User: How can a small protein grip a mostly helical surface where greasy side chains, which favor burial, lie beside charged ones, which favor water? The target is an Actinoplanes anti-anti-sigma factor, and the binder is an 87-residue minibinder.

Target: MSSGDDTSLGVSGTFRLHLQAGDVVPGGPVPLILGGELDRVEADRLLAAITVLVREHPGRPIALDAGRLMFLDSGGVRALLGCQQFAEAAGSRLSIVAAGPIVHQVLEITGLLEIFGSPVEVLPER

Starting binder: DDDEFAKRIKRRAKERLPRIKEELKKLKGNKEDVKEFIESIDELRDFIDSYDEDEIDEEEFFWPSLDGLIPIAYEFKALRREVRKKR

Folding the sequences together gives this model.
Amino acid sequence: MSSGDDTSLGVSGTFRLHLQAGDVVPGGPVPLILGGELDRVEADRLLAAITVLVREHPGRPIALDAGRLMFLDSGGVRALLGCQQFAEAAGSRLSIVAAGPIVHQVLEITGLLEIFGSPVEVLPER
Amino acid sequence: DDDEFAKRIKRRAKERLPRIKEELKKLKGNKEDVKEFIESIDELRDFIDSYDEDEIDEEEFFWPSLDGLIPIAYEFKALRREVRKKR
Repeated sequence: MSSGDDTSLGVSGTFRLHLQAGDVVPGGPVPLILGGELDRVEADRLLAAITVLVREHPGRPIALDAGRLMFLDSGGVRALLGCQQFAEAAGSRLSIVAAGPIVHQVLEITGLLEIFGSPVEVLPER
Repeated sequence: DDDEFAKRIKRRAKERLPRIKEELKKLKGNKEDVKEFIESIDELRDFIDSYDEDEIDEEEFFWPSLDGLIPIAYEFKALRREVRKKR
């Protein structure tokens, strides 16, 4: 039974979206740092994180830092729009403040830059 | 809301896809891969342009349009990087 596949097969190593809450400055936006890959498979994890931040910081805008996000497809865009709609319905706002070159280009070609607050394009860390 | 996204997609495709085609035509070596890429861009434009804005359906128009547009961004970036590596 060296590779028991009960429910653990989908847990280890399958999460490609990395989420990190940033420091909340009083009066400032609530930061959430996105890294890795965002697609439809990861959508529920993103929404869960946004739900927590909205509940912990009612009425505060949420700022996504997608500078380390290396992949975004239409499923990931759907997740982002859903999170934005959820935040707005809860009395918050959700925007993307930074994006790497490829994610910025994805948002540009789809016409969604302004919808997410016109994120600045940032270079990846060396 | 759905109307706004559909209008945004049509406008963006009208603005961006022709520019991408012009950049692809400037690449040295009009290879079969570039020709096939241009053809796929033209097919996406036909889909987007033919859809009636008065019959907006988010699942049948907006998301399929994004499914087509996003890979174009990735493929275009990849092809430009390949050309820049060649001196």

Expert: It has to cover the nonpolar patches while leaving polar groups either paired or wet. All structures and outcomes here are computed from predicted complexes, not measured. Each round alters the best design so far, and changes are always to the binder.

User: Y74, in helix 3, rests on the target's F71, I102 and V106 and hydrogen-bonds to its L72 backbone. What is the expected effect of Y74F?

Expert: It is expected to diminish binding. Phenylalanine keeps the packing but loses the hydrogen bond, so the hydroxyl probably matters. The binder's W63 also leaves the target's V77.

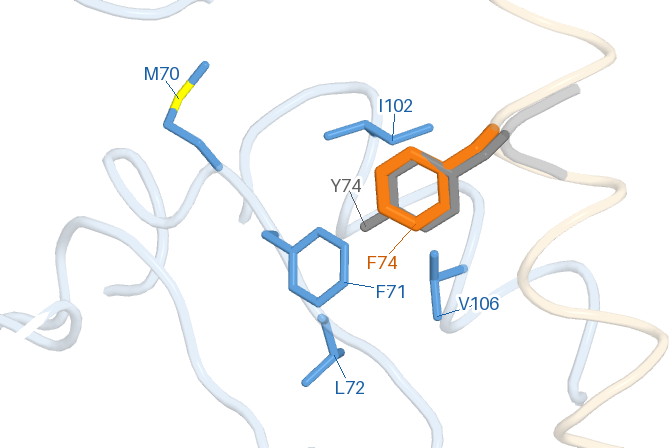
Y74F beside target F71, L72, I102 and V106, with the old side chain gray, the new one orange and the target's residues blue. These views use one predicted model apiece and draw its polar contacts as dashes; only those that persist from model to model count as bonds in the text.

User: R8, in helix 1, lies against the target's G111 and I115. How would you describe the impact of R8W?

Expert: Negative, in the prediction. Tryptophan keeps only I115, although the binder's A73 backbone gains a hydrogen bond to target Q105. A rigid ring may fit here less well than flexible arginine.

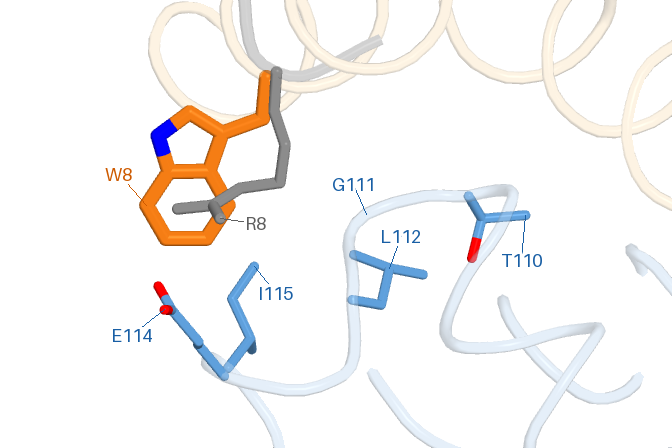
R8W near target G111, E114 and I115.

User: R16, also in helix 1, touches and forms a salt bridge with the target's E108. Is binding preserved with R16Y?

Expert: Yes, predicted binding is essentially preserved, and R16 stays. Tyrosine lies against E108 and I109, perhaps making up in packing what it loses in charge pairing.

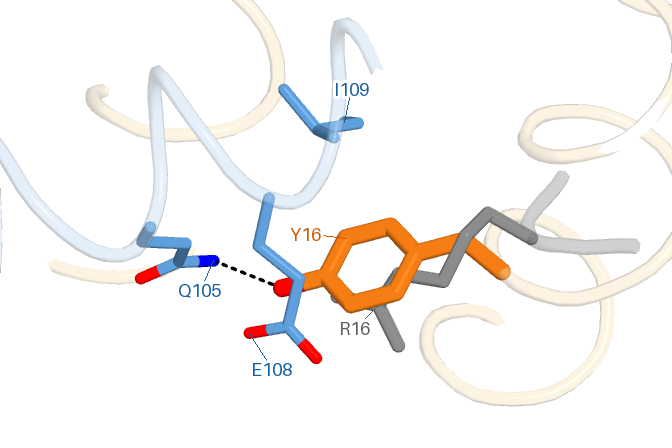
R16Y near target E108 and I109.

User: F62, in helix 3, contacts the target's L81. Determine whether binding rises after F62M.

Expert: Yes, predicted binding rises, making this the best design so far. Methionine has no steady target contact, but the binder's R16 and I20 now reach target I109. Removing the ring may let helix 1 settle differently.

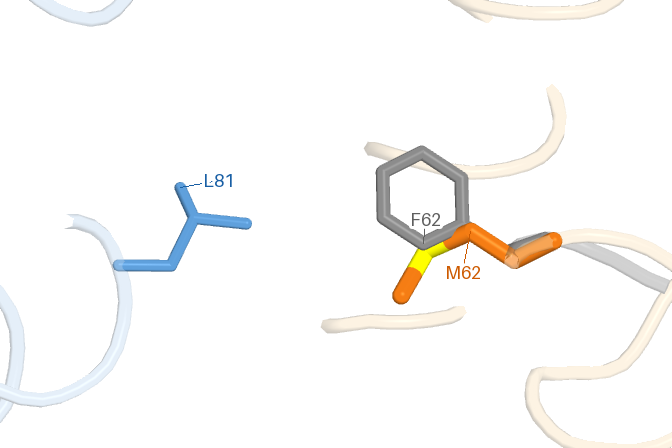
F62M near target L81.

User: I70, in helix 3, sits against the target's D73, S74 and V106. What should I expect from I70L?

Expert: It is expected to diminish binding greatly. Leucine touches the same residues, so the contacts don't explain it. The spot may need isoleucine's particular shape.

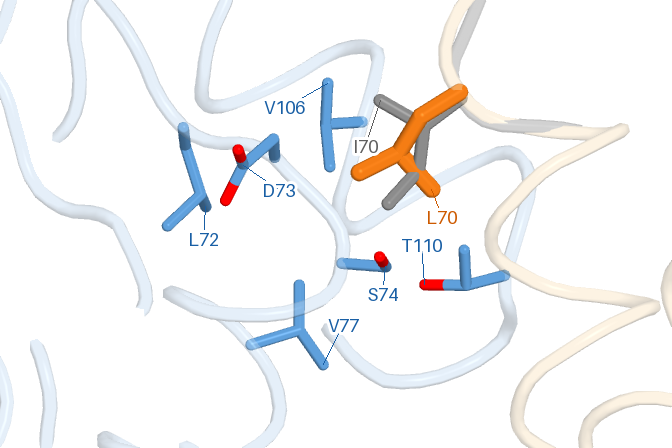
I70L among target D73, S74, V106 and T110.

User: R12, in helix 1, pairs with the target's E108 and E114 and touches T110 and G111. L66, in helix 3, covers target V77 and T110. What is the impact of R12M with L66Q?

Expert: Strongly negative, most likely, and the model cannot place the binder reliably. Losing the salt bridges or putting an amide on a nonpolar patch could each be responsible.

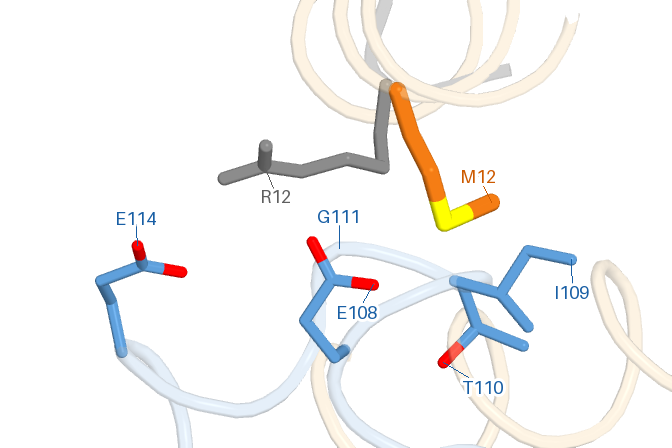
R12M, overlaid on the earlier design's pose, near target E108, T110, G111 and E114.

User: F5, in helix 1, leans on the target's L81 and I115, while R80, in helix 3, has no lasting target contact. Does binding survive F5K with R80K?

Expert: It is predicted to survive and improve, so both changes join F62M in the best design so far. K5 still touches L81 and I115, plausibly through its carbon chain while its charge stays in water. K80 remains off the interface. Neither change can be credited alone.

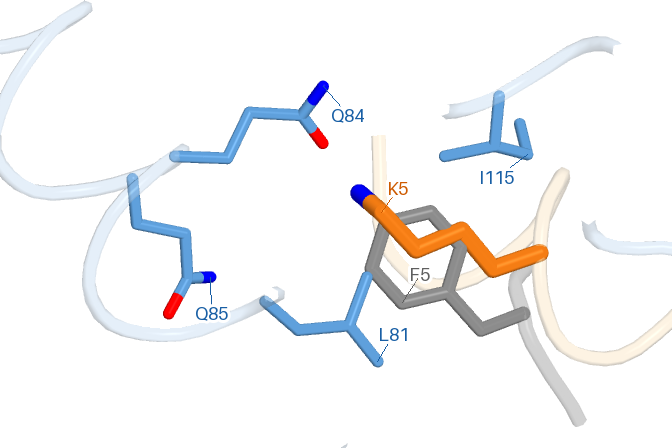
F5K near target L81, Q85 and I115.

User: M62 only grazes the target's L81, and Y74 retains its packing and its bond to the target's L72. Does binding rise after M62V with Y74I?

Expert: No, it falls sharply in the prediction. V62 makes no steady contact, I74 merely brushes target V106, and the binder's I72 leaves target I109. Losing tyrosine's ring and hydroxyl is the likelier cause, though it isn't isolated.

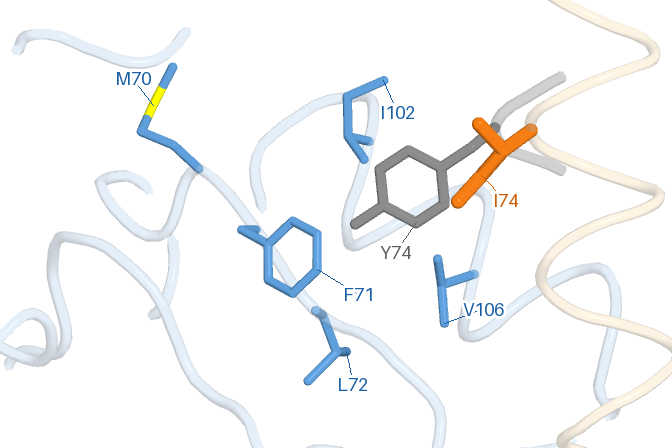
Y74I near target F71, L72, I102 and V106.

User: R16 pairs with the target's E108, and E59, in a loop, with its R78. What is the expected effect of R16A with E59M?

Expert: Binding is expected to diminish greatly, and no trustworthy pose emerges. Both salt bridges become impossible, and alanine, unlike the tolerated tyrosine, offers little packing in exchange. Either change could dominate.

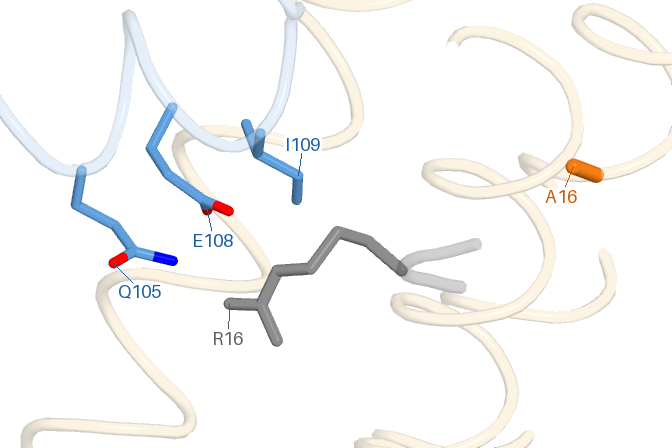
R16A, overlaid on the earlier design's pose, near target E108 and I109.

User: A73, in helix 3, nestles against the target's Q105, V106 and I109. How would you describe the impact of A73M?

Expert: Very negative, most likely. Methionine keeps those neighbors, and the binder's W63 gains target S74 and V77. However, its K5 and R8 lose target I115, and its R12 loses G111. The extra bulk probably tilts helix 1 away.

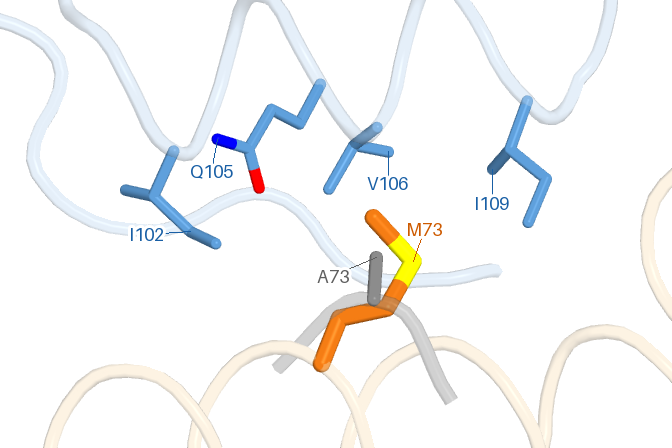
A73M near target Q105, V106 and I109.

User: W63, in helix 3, lies on the target's R78 and L81, and R16 pairs with its E108. Is binding preserved with R16H and W63Y?

Expert: No, predicted binding is reduced. H16 trades the salt bridge for a hydrogen bond to E108's backbone and touches I109, while the binder's K77 gains target P101. Y63 keeps only R78. Since position 16 tolerated a ring before, uncovering L81 is a plausible cause.

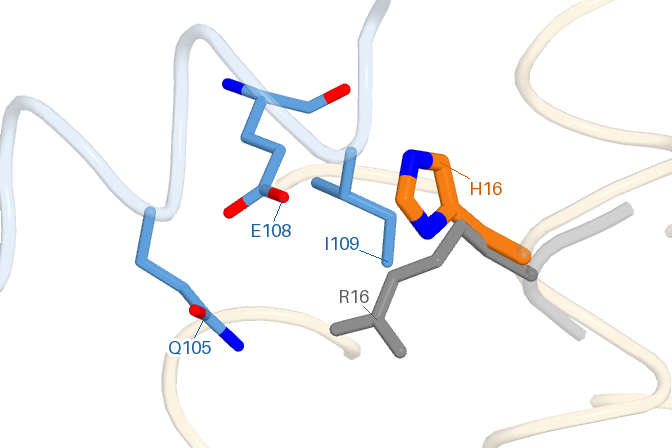
R16H near target E108 and I109.

User: I20, in helix 1, touches the target's I109, and I70 meets its D73, S74, V106 and T110. Determine whether binding rises after I20A with I70V.

Expert: No, it is predicted to fall steeply, with the binder's placement uncertain. Both changes remove nonpolar bulk and may leave gaps, but their effects can't be separated.

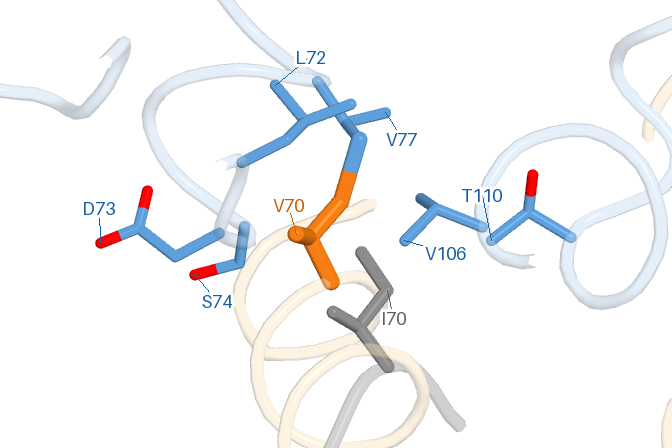
I70V, overlaid on the earlier design's pose, among target D73, S74, V106 and T110.

User: I9, in helix 1, contacts the target's L112, and E59 pairs with its R78. What should I expect from I9M with E59Y?

Expert: They are expected to weaken binding greatly. M9 shifts to target T110, Y59 finds no steady partner, and the binder's I72 loses target I109. Both replacements of E59 accompany large drops, suggesting its charge matters, though neither comes alone.

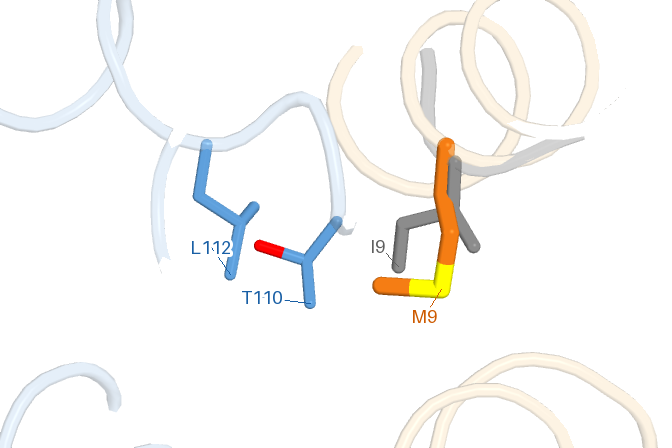
I9M near target T110 and L112.

User: A73 touches the target's Q105, V106 and I109, and Y74 holds its F71, L72, I102 and V106. What is the impact of A73E with Y74H?

Expert: Strongly negative, according to the model. E73 hydrogen-bonds to Q105 but leaves V106 and I109, while H74 keeps the L72 backbone bond but also loses V106. The binder's R16 loses its salt bridge too. Polar contacts apparently cannot replace this nonpolar packing.

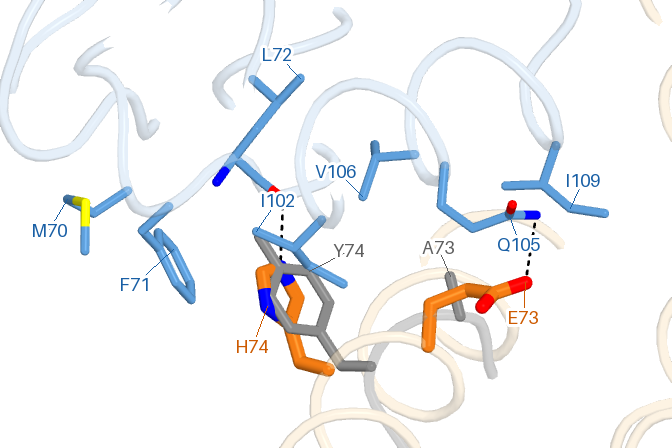
A73E and Y74H near target F71, L72, Q105, V106 and I109.

User: L66 and L69, in helix 3, both rest on the target's T110. Is binding preserved with L66K and L69N?

Expert: No, predicted binding is greatly reduced, and the model finds no dependable arrangement. Burying a charge and an amide is probably costly, consistent with the round containing L66Q.

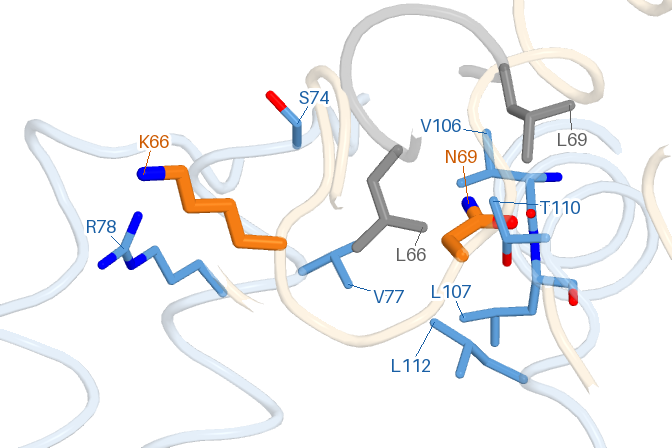
L66K and L69N, overlaid on the earlier design's pose, near target V77, V106 and T110.

User: D67, in helix 3, hydrogen-bonds to the target's S74. Does binding rise after D67H?

Expert: No, predicted binding stays about flat, and D67 is kept. Histidine only skims S74, while the binder's R12 gains packing against target E108. The hydrogen bond seems dispensable.

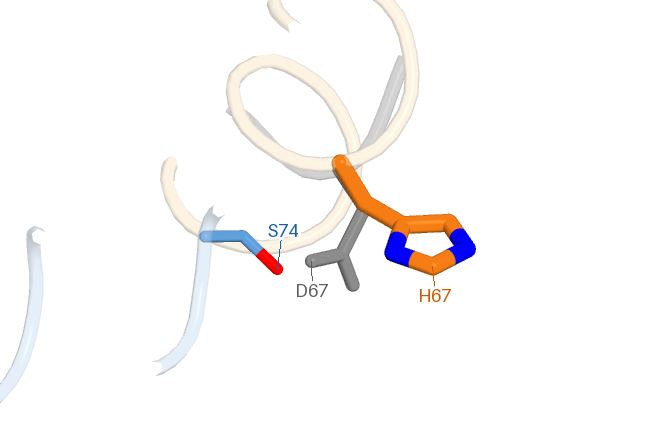
D67H near target S74.

User: Which design is best overall, and what does this target want?

Expert: The design carrying F5K, F62M and R80K, which is predicted to bind far better than the start.

Final binder: DDDEKAKRIKRRAKERLPRIKEELKKLKGNKEDVKEFIESIDELRDFIDSYDEDEIDEEEFMWPSLDGLIPIAYEFKALKREVRKKR

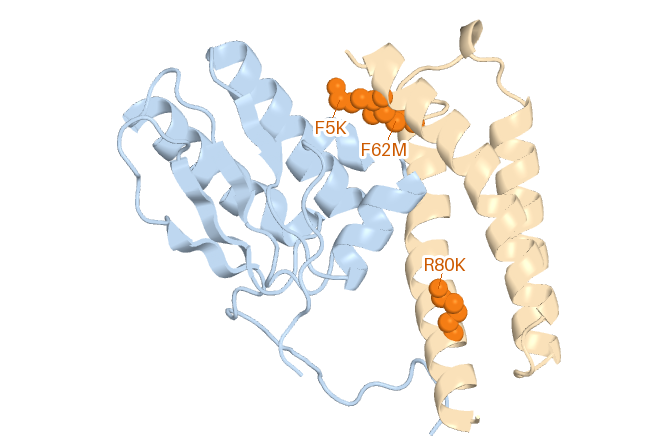
The final complex, with the target pale blue, the binder pale orange and the side chains that differ from the start as orange spheres.

The predictions favor a closely fitted helix 3 over the target's V106, I109 and T110. On the binder, that means isoleucine at 70, a small residue at 73, and tyrosine at 74, whose ring packs while its hydroxyl presumably bonds to the target's L72 backbone. Leucines at 66 and 69, tryptophan at 63 and isoleucines at 9 and 20 also look worth keeping, though that evidence comes from paired changes.

Around this core, they favor long, flexible or charged side chains. The binder's R8 and R12 face the target's E114 and E108, and its E59 faces R78. Methionine is preferred to phenylalanine at 62, and lysine suits 5, at least alongside K80. Position 16 accepts arginine or tyrosine, and 67 aspartate or histidine.

The changes to avoid, by these predictions, are tryptophan at 8, bulk at 73, reshaping 70, removing the hydroxyl at 74, and polar substitutions in the nonpolar core.